Researcher: The target is a DUF1659 domain-containing protein from Lysinibacillus: MANENFLHATLRLKYVEGYNEQNEPTFTTKSYRNIAKTHSVEDLVAVAQGMASLSSQALAGIEKQETSELT

The starting binder is a nanobody: QVQLVESGGGLVQAGGSLRLSCAASERTSSFLAVGWFRQAPGKEREFVAAIFFSLGITDYADSVKGRFTISRDNNKNTISLQMNSLKPEDTAVYYCAALHKGSVTDSSRSNLHWGQGTQVTVSS

Predicted starting complex, target first:
Amino acid sequence: MANENFLHATLRLKYVEGYNEQNEPTFTTKSYRNIAKTHSVEDLVAVAQGMASLSSQALAGIEKQETSELT
Amino acid sequence: QVQLVESGGGLVQAGGSLRLSCAASERTSSFLAVGWFRQAPGKEREFVAAIFFSLGITDYADSVKGRFTISRDNNKNTISLQMNSLKPEDTAVYYCAALHKGSVTDSSRSNLHWGQGTQVTVSS
Repeated sequence: MANENFLHATLRLKYVEGYNEQNEPTFTTKSYRNIAKTHSVEDLVAVAQGMASLSSQALAGIEKQETSELT
Repeated sequence: QVQLVESGGGLVQAGGSLRLSCAASERTSSFLAVGWFRQAPGKEREFVAAIFFSLGITDYADSVKGRFTISRDNNKNTISLQMNSLKPEDTAVYYCAALHKGSVTDSSRSNLHWGQGTQVTVSS
């Protein structure tokens, strides 16, 4: 029987950095590693929005990246 | 109304240490996050460190990583910033800021509360 074993998660906040020569937005990403598996999507969004309120840059997106081991 | 009072600033020689404290008028369980910002003369206020309580996440500006540590005091109303290996470029007014739980959906900072600041001066 196969098992999935969580290893780690990273929360990524994508911020608008500026605009290029074509007047298109450019982005920078702030990453928070070691996010526990037990956090709901709702909790992660609430935290990401809270962290973004401490920034002068506009929040453009929120991503979660998970890594698991399969055995 | 949320009130935040910073303390622990002062004059210190380069290489020295200071511990800043932020005393809140409410228990820290009322907040999503508390952070420290600093502003040197003629410069914009910049992020230093933050702690998000319910998730145990801490974050630091690259310029202070490995030297500064943000922590919650067990007495529940106080957030501390331990500043080690201080440099003259750390000279600034340091502000405590708190994000109240009732404001998570607003990125405009309308629910962000600021202290009045404490001066840190690092002599070369």

How does it sit?

Modeller: Structures and binding outcomes here are all computed, not measured, and numbering runs sequentially along each chain. The binder covers a largely hydrophobic helix. In CDR2, F52 lies on target V47, G50 and M51, with L55 and I57 alongside, while D59 pairs with target K30 and Y32. Framework F37 and CDR3's R109 and L112 gather around target L54.

Researcher: Does F53->P in CDR2 make it a weaker binder?

Modeller: No, it is predicted to be stronger, and becomes the baseline. Neither side chain holds a target contact, but CDR1's L32 now reaches target V47. Proline may help by restricting the loop's shape.

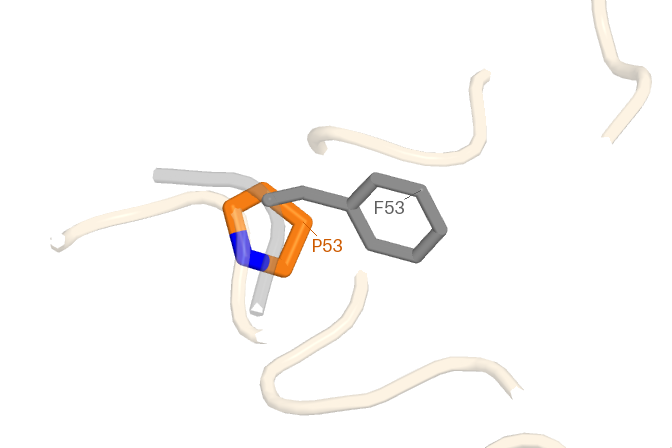
Binder F53->P, with no target residue close enough to draw; close-ups show old side chains gray, new ones orange and target residues blue. Only one of the repeated predictions is pictured each time, with dashes for its possible hydrogen bonds; the discussion ignores those that don't recur across predictions.

Researcher: Is V34->M/K101->R, in CDR1 and CDR3, worth pursuing?

Modeller: No, predicted binding is worse. Neither position engages the target, yet the pose shifts and binder F47, F52 and I57 each lose a contact. The effect seems indirect.

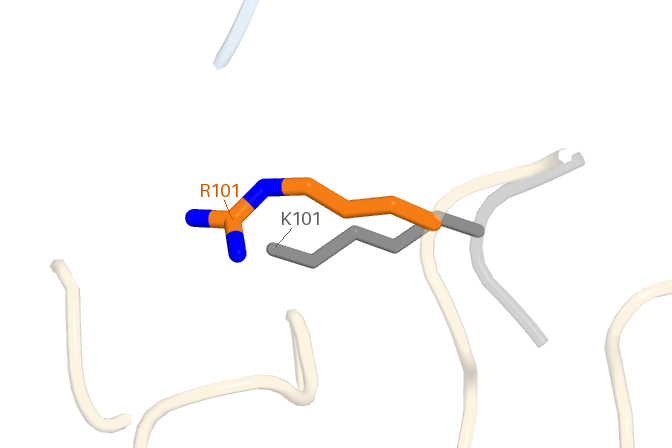
Binder K101->R, with no target residue near enough to show.

Researcher: Should F52->Y be avoided?

Modeller: On this baseline, yes: predicted binding drops sharply. Phenylalanine covers target V47, G50 and M51, whereas tyrosine yields no reliable placement. Its added hydroxyl may be hard to accommodate in this setting.

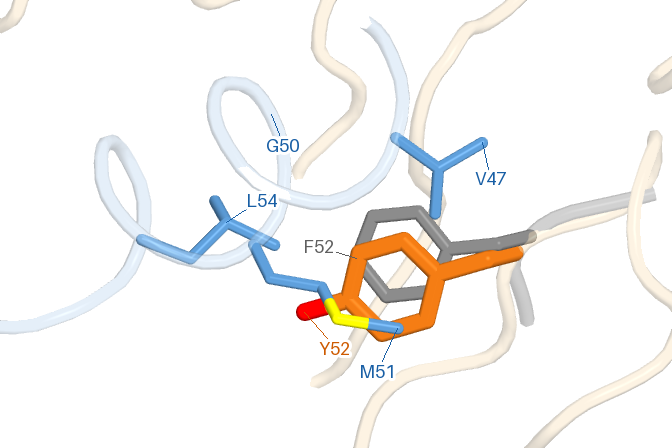
Binder F52->Y with target V47, G50, M51 and L54.

Researcher: Which way does F52->Y/S54->I/D106->A move binding?

Modeller: Upward in the prediction, making this the baseline. Y52 rests on target V47, M51 and L54. In CDR2, S54 only grazes the target, but the larger, nonpolar I54 packs against its D43 and V47. CDR3's position 106 makes no contact either way. Binder A33 joins the interface as L32 and L99 lose contacts. One or both companion swaps apparently make tyrosine workable.

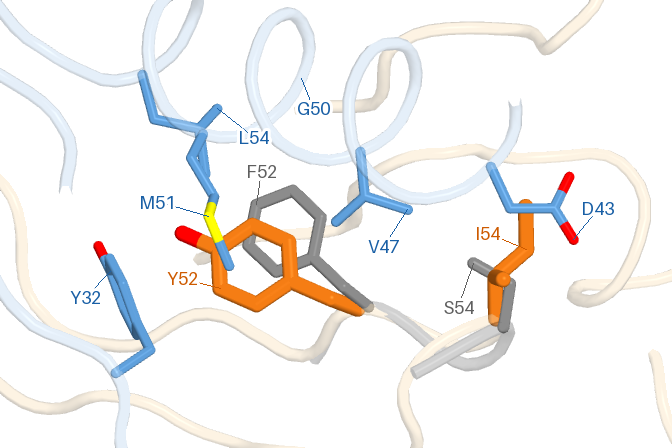
Binder F52->Y/S54->I with target D43, V47, M51 and L54.

Researcher: Is A33->Y/L55->R an improvement?

Modeller: No, a large predicted step backward, with no trustworthy pose. CDR1's small A33 sits against target G50 and L54, and L55 against target H39, L44 and V47. Crowding by tyrosine or burial of arginine's charge could be responsible.

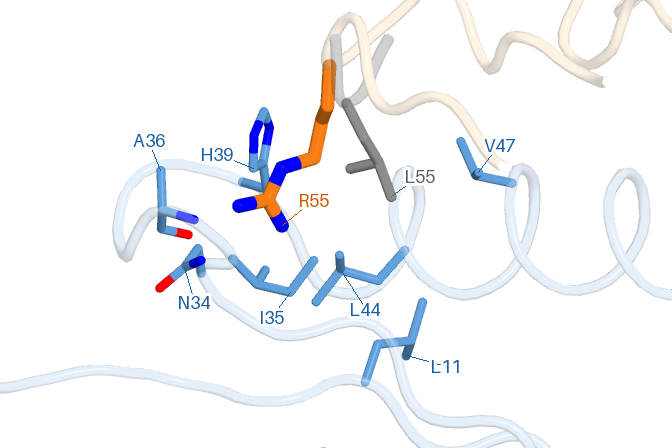
Binder L55->R, overlaid on the earlier pose, with target H39, L44 and V47.

Researcher: Does T105->P in CDR3 weaken binding?

Modeller: Predicted binding is equivalent, so the baseline stands. Proline packs against target Q49, which threonine only brushes, but that seems to add little.

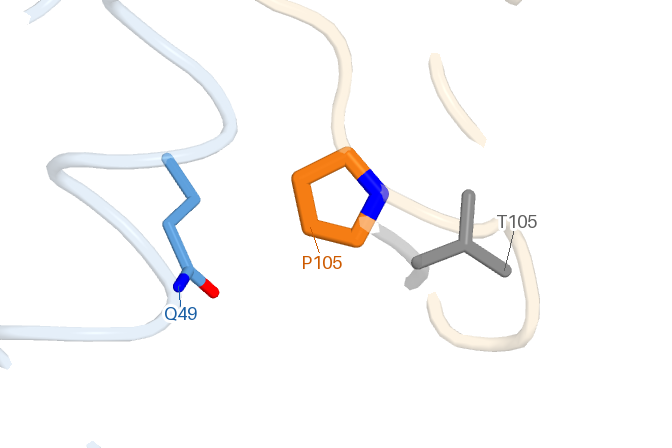
Binder T105->P with target Q49.

Researcher: Is there promise in Y52->L/R109->H?

Modeller: No, it is expected to bind far worse. L52 leaves the helix for target Y32, and H109 touches target S53 where arginine touches S56. The pose shifts, and new contacts elsewhere come with A33 losing its hold. Leucine may be a poor substitute for a flat ring, though histidine could also contribute.

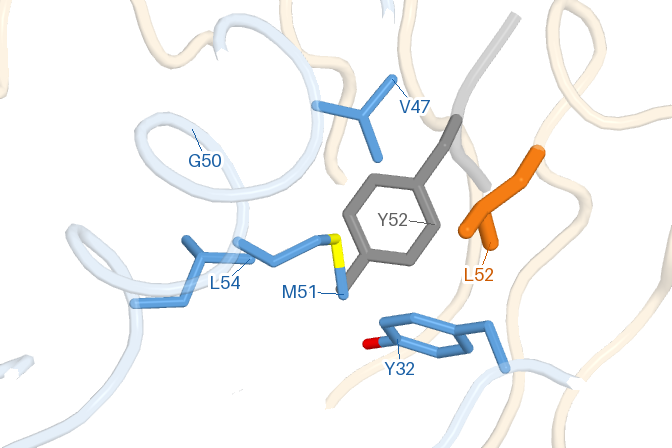
Binder Y52->L with target Y32, V47, M51 and L54.

Researcher: Should we steer clear of V34->M/Y52->F?

Modeller: Yes, modelled binding falls. F52 touches the same residues as tyrosine, and position 34 touches none. Binder L99 regains target G50, but A33 loses G50 and L54, suggesting slightly different seating.

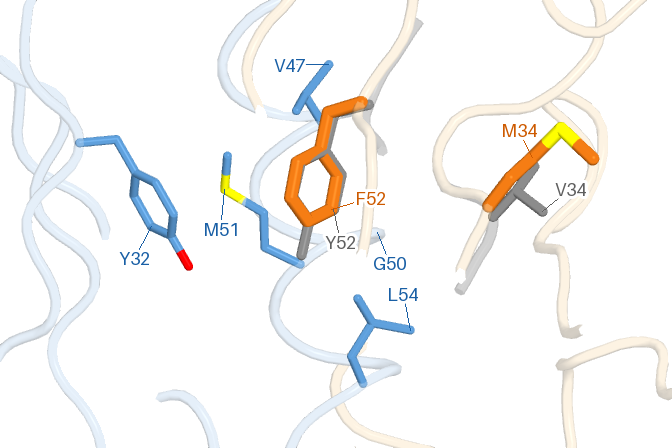
Binder V34->M/Y52->F with target V47, G50, M51 and L54.

Researcher: Where does I57->L/D59->G/L99->F take binding?

Modeller: Steeply downward in the prediction, with no dependable pose. Glycine removes D59's salt bridge to target K30 and hydrogen bond to Y32. Leucine changes the branching that I57 presents to target Y32 and M51, and CDR3's F99 adds bulk beside the helix. Any of these could matter.

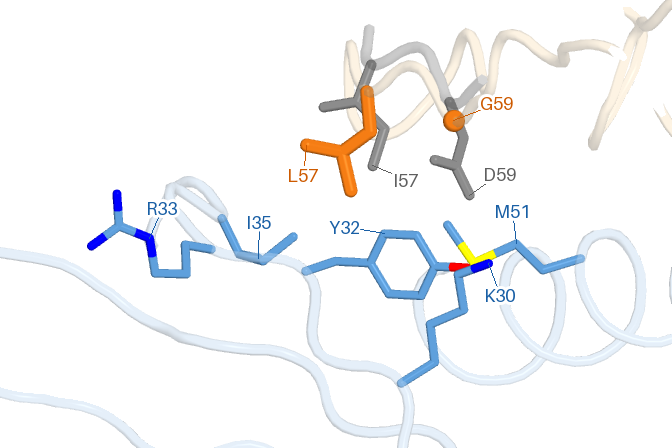
Binder I57->L/D59->G with target K30, Y32 and M51.

Researcher: Does Y52->R beat the baseline?

Modeller: No, it is predicted to be far worse, and the binder cannot be placed with confidence. A flexible, charged chain probably suits target V47, M51 and L54 much less than a ring does.

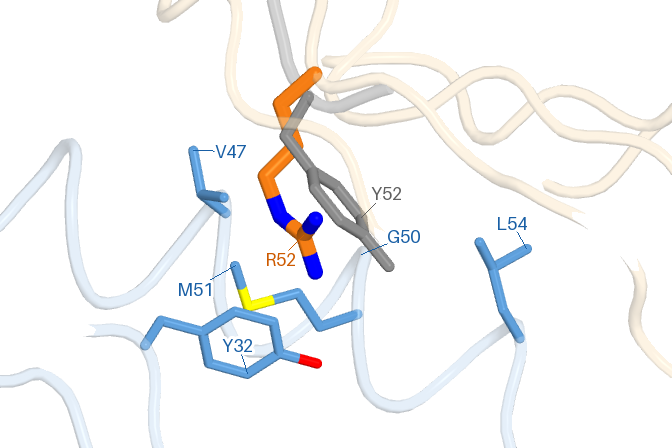
Binder Y52->R, overlaid on the earlier pose, with target V47, M51 and L54.

Researcher: Is V34->M/S107->P a weaker binder?

Modeller: Stronger, in fact, by prediction, and it becomes the baseline. In CDR3, S107 has no steady contact, whereas P107 packs on target Q49, A52 and S53. Binder S108 and R109 gain backbone hydrogen bonds to that serine, although D59 loses its bond to target Y32. Proline plausibly braces the loop, but M34, still without contacts, could contribute.

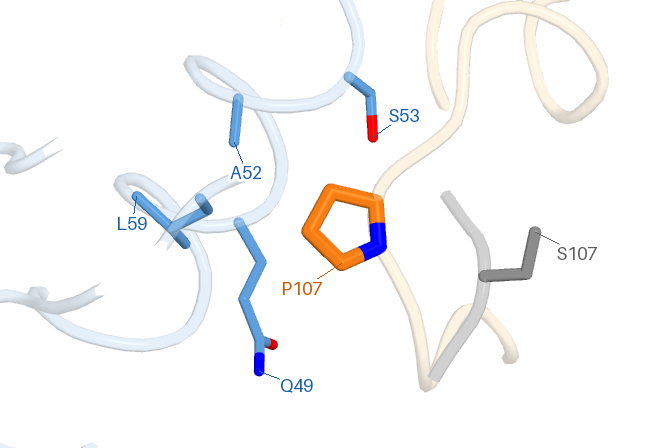
Binder S107->P with target Q49, A52, S53 and L59.

Researcher: Is T105->E worth taking up?

Modeller: Not for binding, which is predicted to be about unchanged. Threonine's glancing touch on target Q49 disappears, suggesting this position is peripheral.

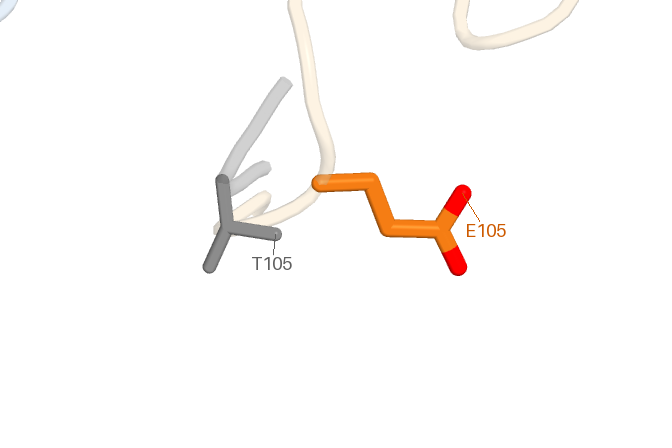
Binder T105->E, with no target residue within drawing range.

Researcher: Is R109->I one to avoid?

Modeller: Yes, computed binding drops. Isoleucine keeps the backbone bond to target S53, but loses arginine's hydrogen bond to the target L54 backbone and its packing on L54 and S56. A long, polar side chain may suit this helix end better.

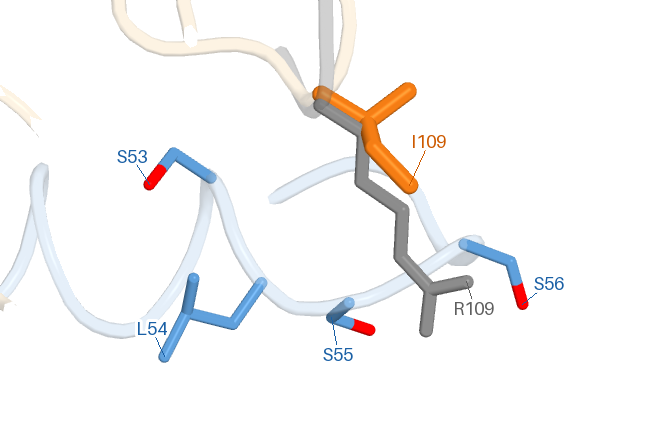
Binder R109->I with target S53, L54, S55 and S56.

Researcher: In what direction does L55->I/R109->K move things?

Modeller: Predicted binding stays put, and so does the baseline. I55 keeps target H39 and V47 but not L44. K109 only skims target S53, and other CDR3 contacts go. Both swaps preserve the side chain's character, but the contacts don't explain why these losses cost so little.

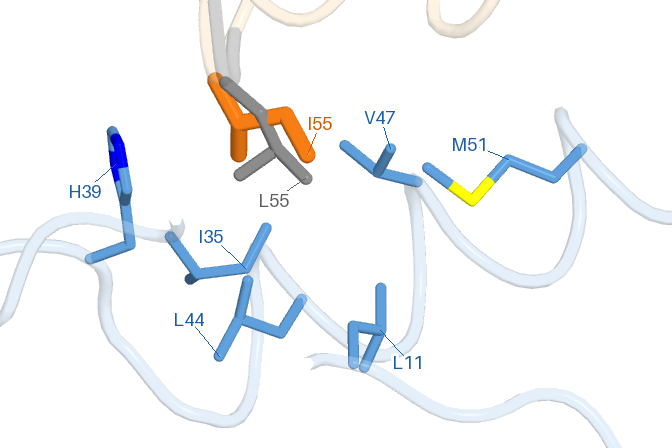
Binder L55->I with target H39, L44 and V47.

Researcher: Is Y52->F alone an improvement?

Modeller: No, a predicted step backward. Both rings cover target V47, M51 and L54, and binder D59 even recovers its bond to target Y32. Tyrosine is now preferred, for reasons the contacts don't reveal.

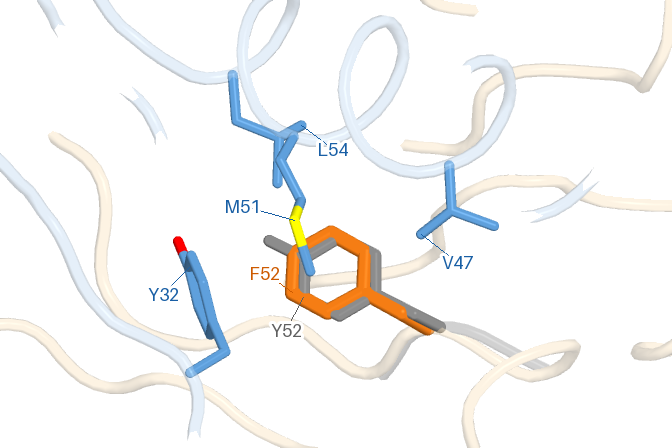
Binder Y52->F with target Y32, V47, M51 and L54.

Researcher: Does L32->Y/L55->E/L99->F weaken the binder?

Modeller: Yes, greatly in the prediction, leaving no credible pose. The three leucines lie on target A46, the H39/L44/V47 patch and G50, respectively. Glutamate brings charge to a mostly nonpolar site and the rings may crowd the helix, but their effects can't be separated.

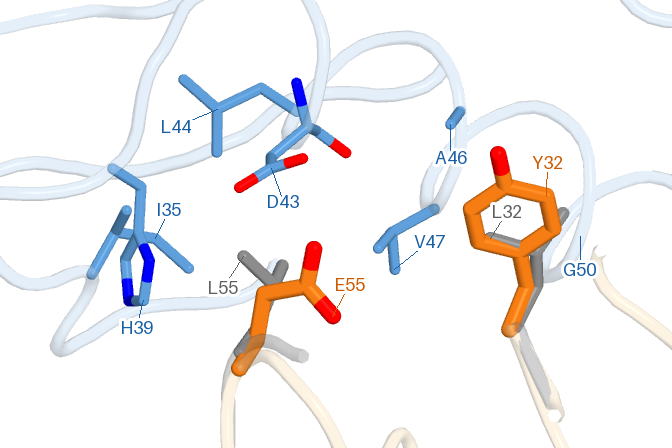
Binder L32->Y/L55->E, overlaid on the earlier pose, with target H39, L44, A46 and V47.

Researcher: Is L32->R worth pursuing?

Modeller: No, it is expected to bind worse. Arginine keeps target A46 and adds a hydrogen bond to Q49, but binder L99 loses target G50 and S108 its bond to S53. The longer chain may unsettle CDR3.

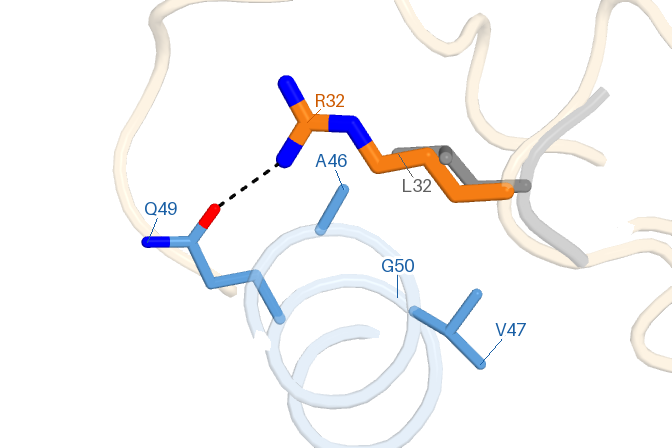
Binder L32->R with target A46, V47, Q49 and G50.

Researcher: Should L112->Y be avoided?

Modeller: Yes, predicted binding declines. Tyrosine still packs on target L54 and adds hydrogen bonds to S53 and the G50 backbone. However, binder Y52, L99 and P107 each lose a contact, so the ring perhaps displaces its neighbours.

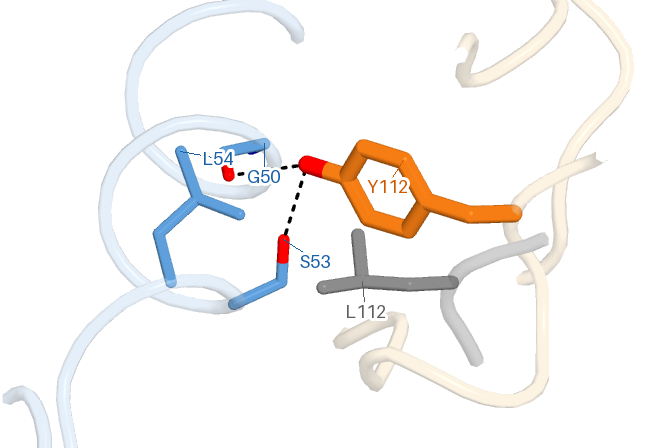
Binder L112->Y with target G50, S53 and L54.

Researcher: Which design comes out best overall?

Modeller: The one carrying V34->M/F52->Y/F53->P/S54->I/D106->A/S107->P. It is predicted to bind far better than the start, with moderate confidence in the interface: QVQLVESGGGLVQAGGSLRLSCAASERTSSFLAMGWFRQAPGKEREFVAAIYPILGITDYADSVKGRFTISRDNNKNTISLQMNSLKPEDTAVYYCAALHKGSVTAPSRSNLHWGQGTQVTVSS

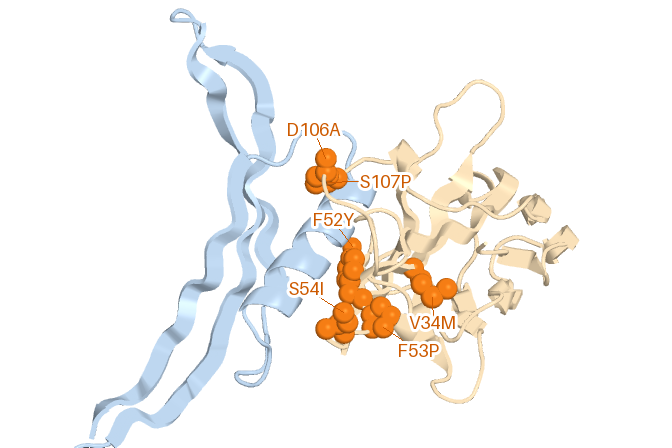
The final complex, target pale blue and binder pale orange, with changed side chains as orange spheres.

Researcher: What does this target want from a binder?

Modeller: The predictions favor close, nonpolar cover of its helix around V47, G50, M51 and L54. On the binder, that means an aromatic ring at 52, with tyrosine preferred once I54 and A106 are present, aliphatic chains at 54, 55 and 57, and small A33. D59 supplies the salt bridge to target K30, though it is never tested alone. Proline is favored at 53 and appears useful at 107, where CDR3 meets target S53. Position 109 seems to want a long, basic side chain, while 105 is tolerant.

The predictions disfavor arginine at 52 and the combinations that put charge at 55 or a ring at 33 or 99. Leucine remains the better choice at 32 and 112, where extra hydrogen bonds come at the expense of neighbouring contacts.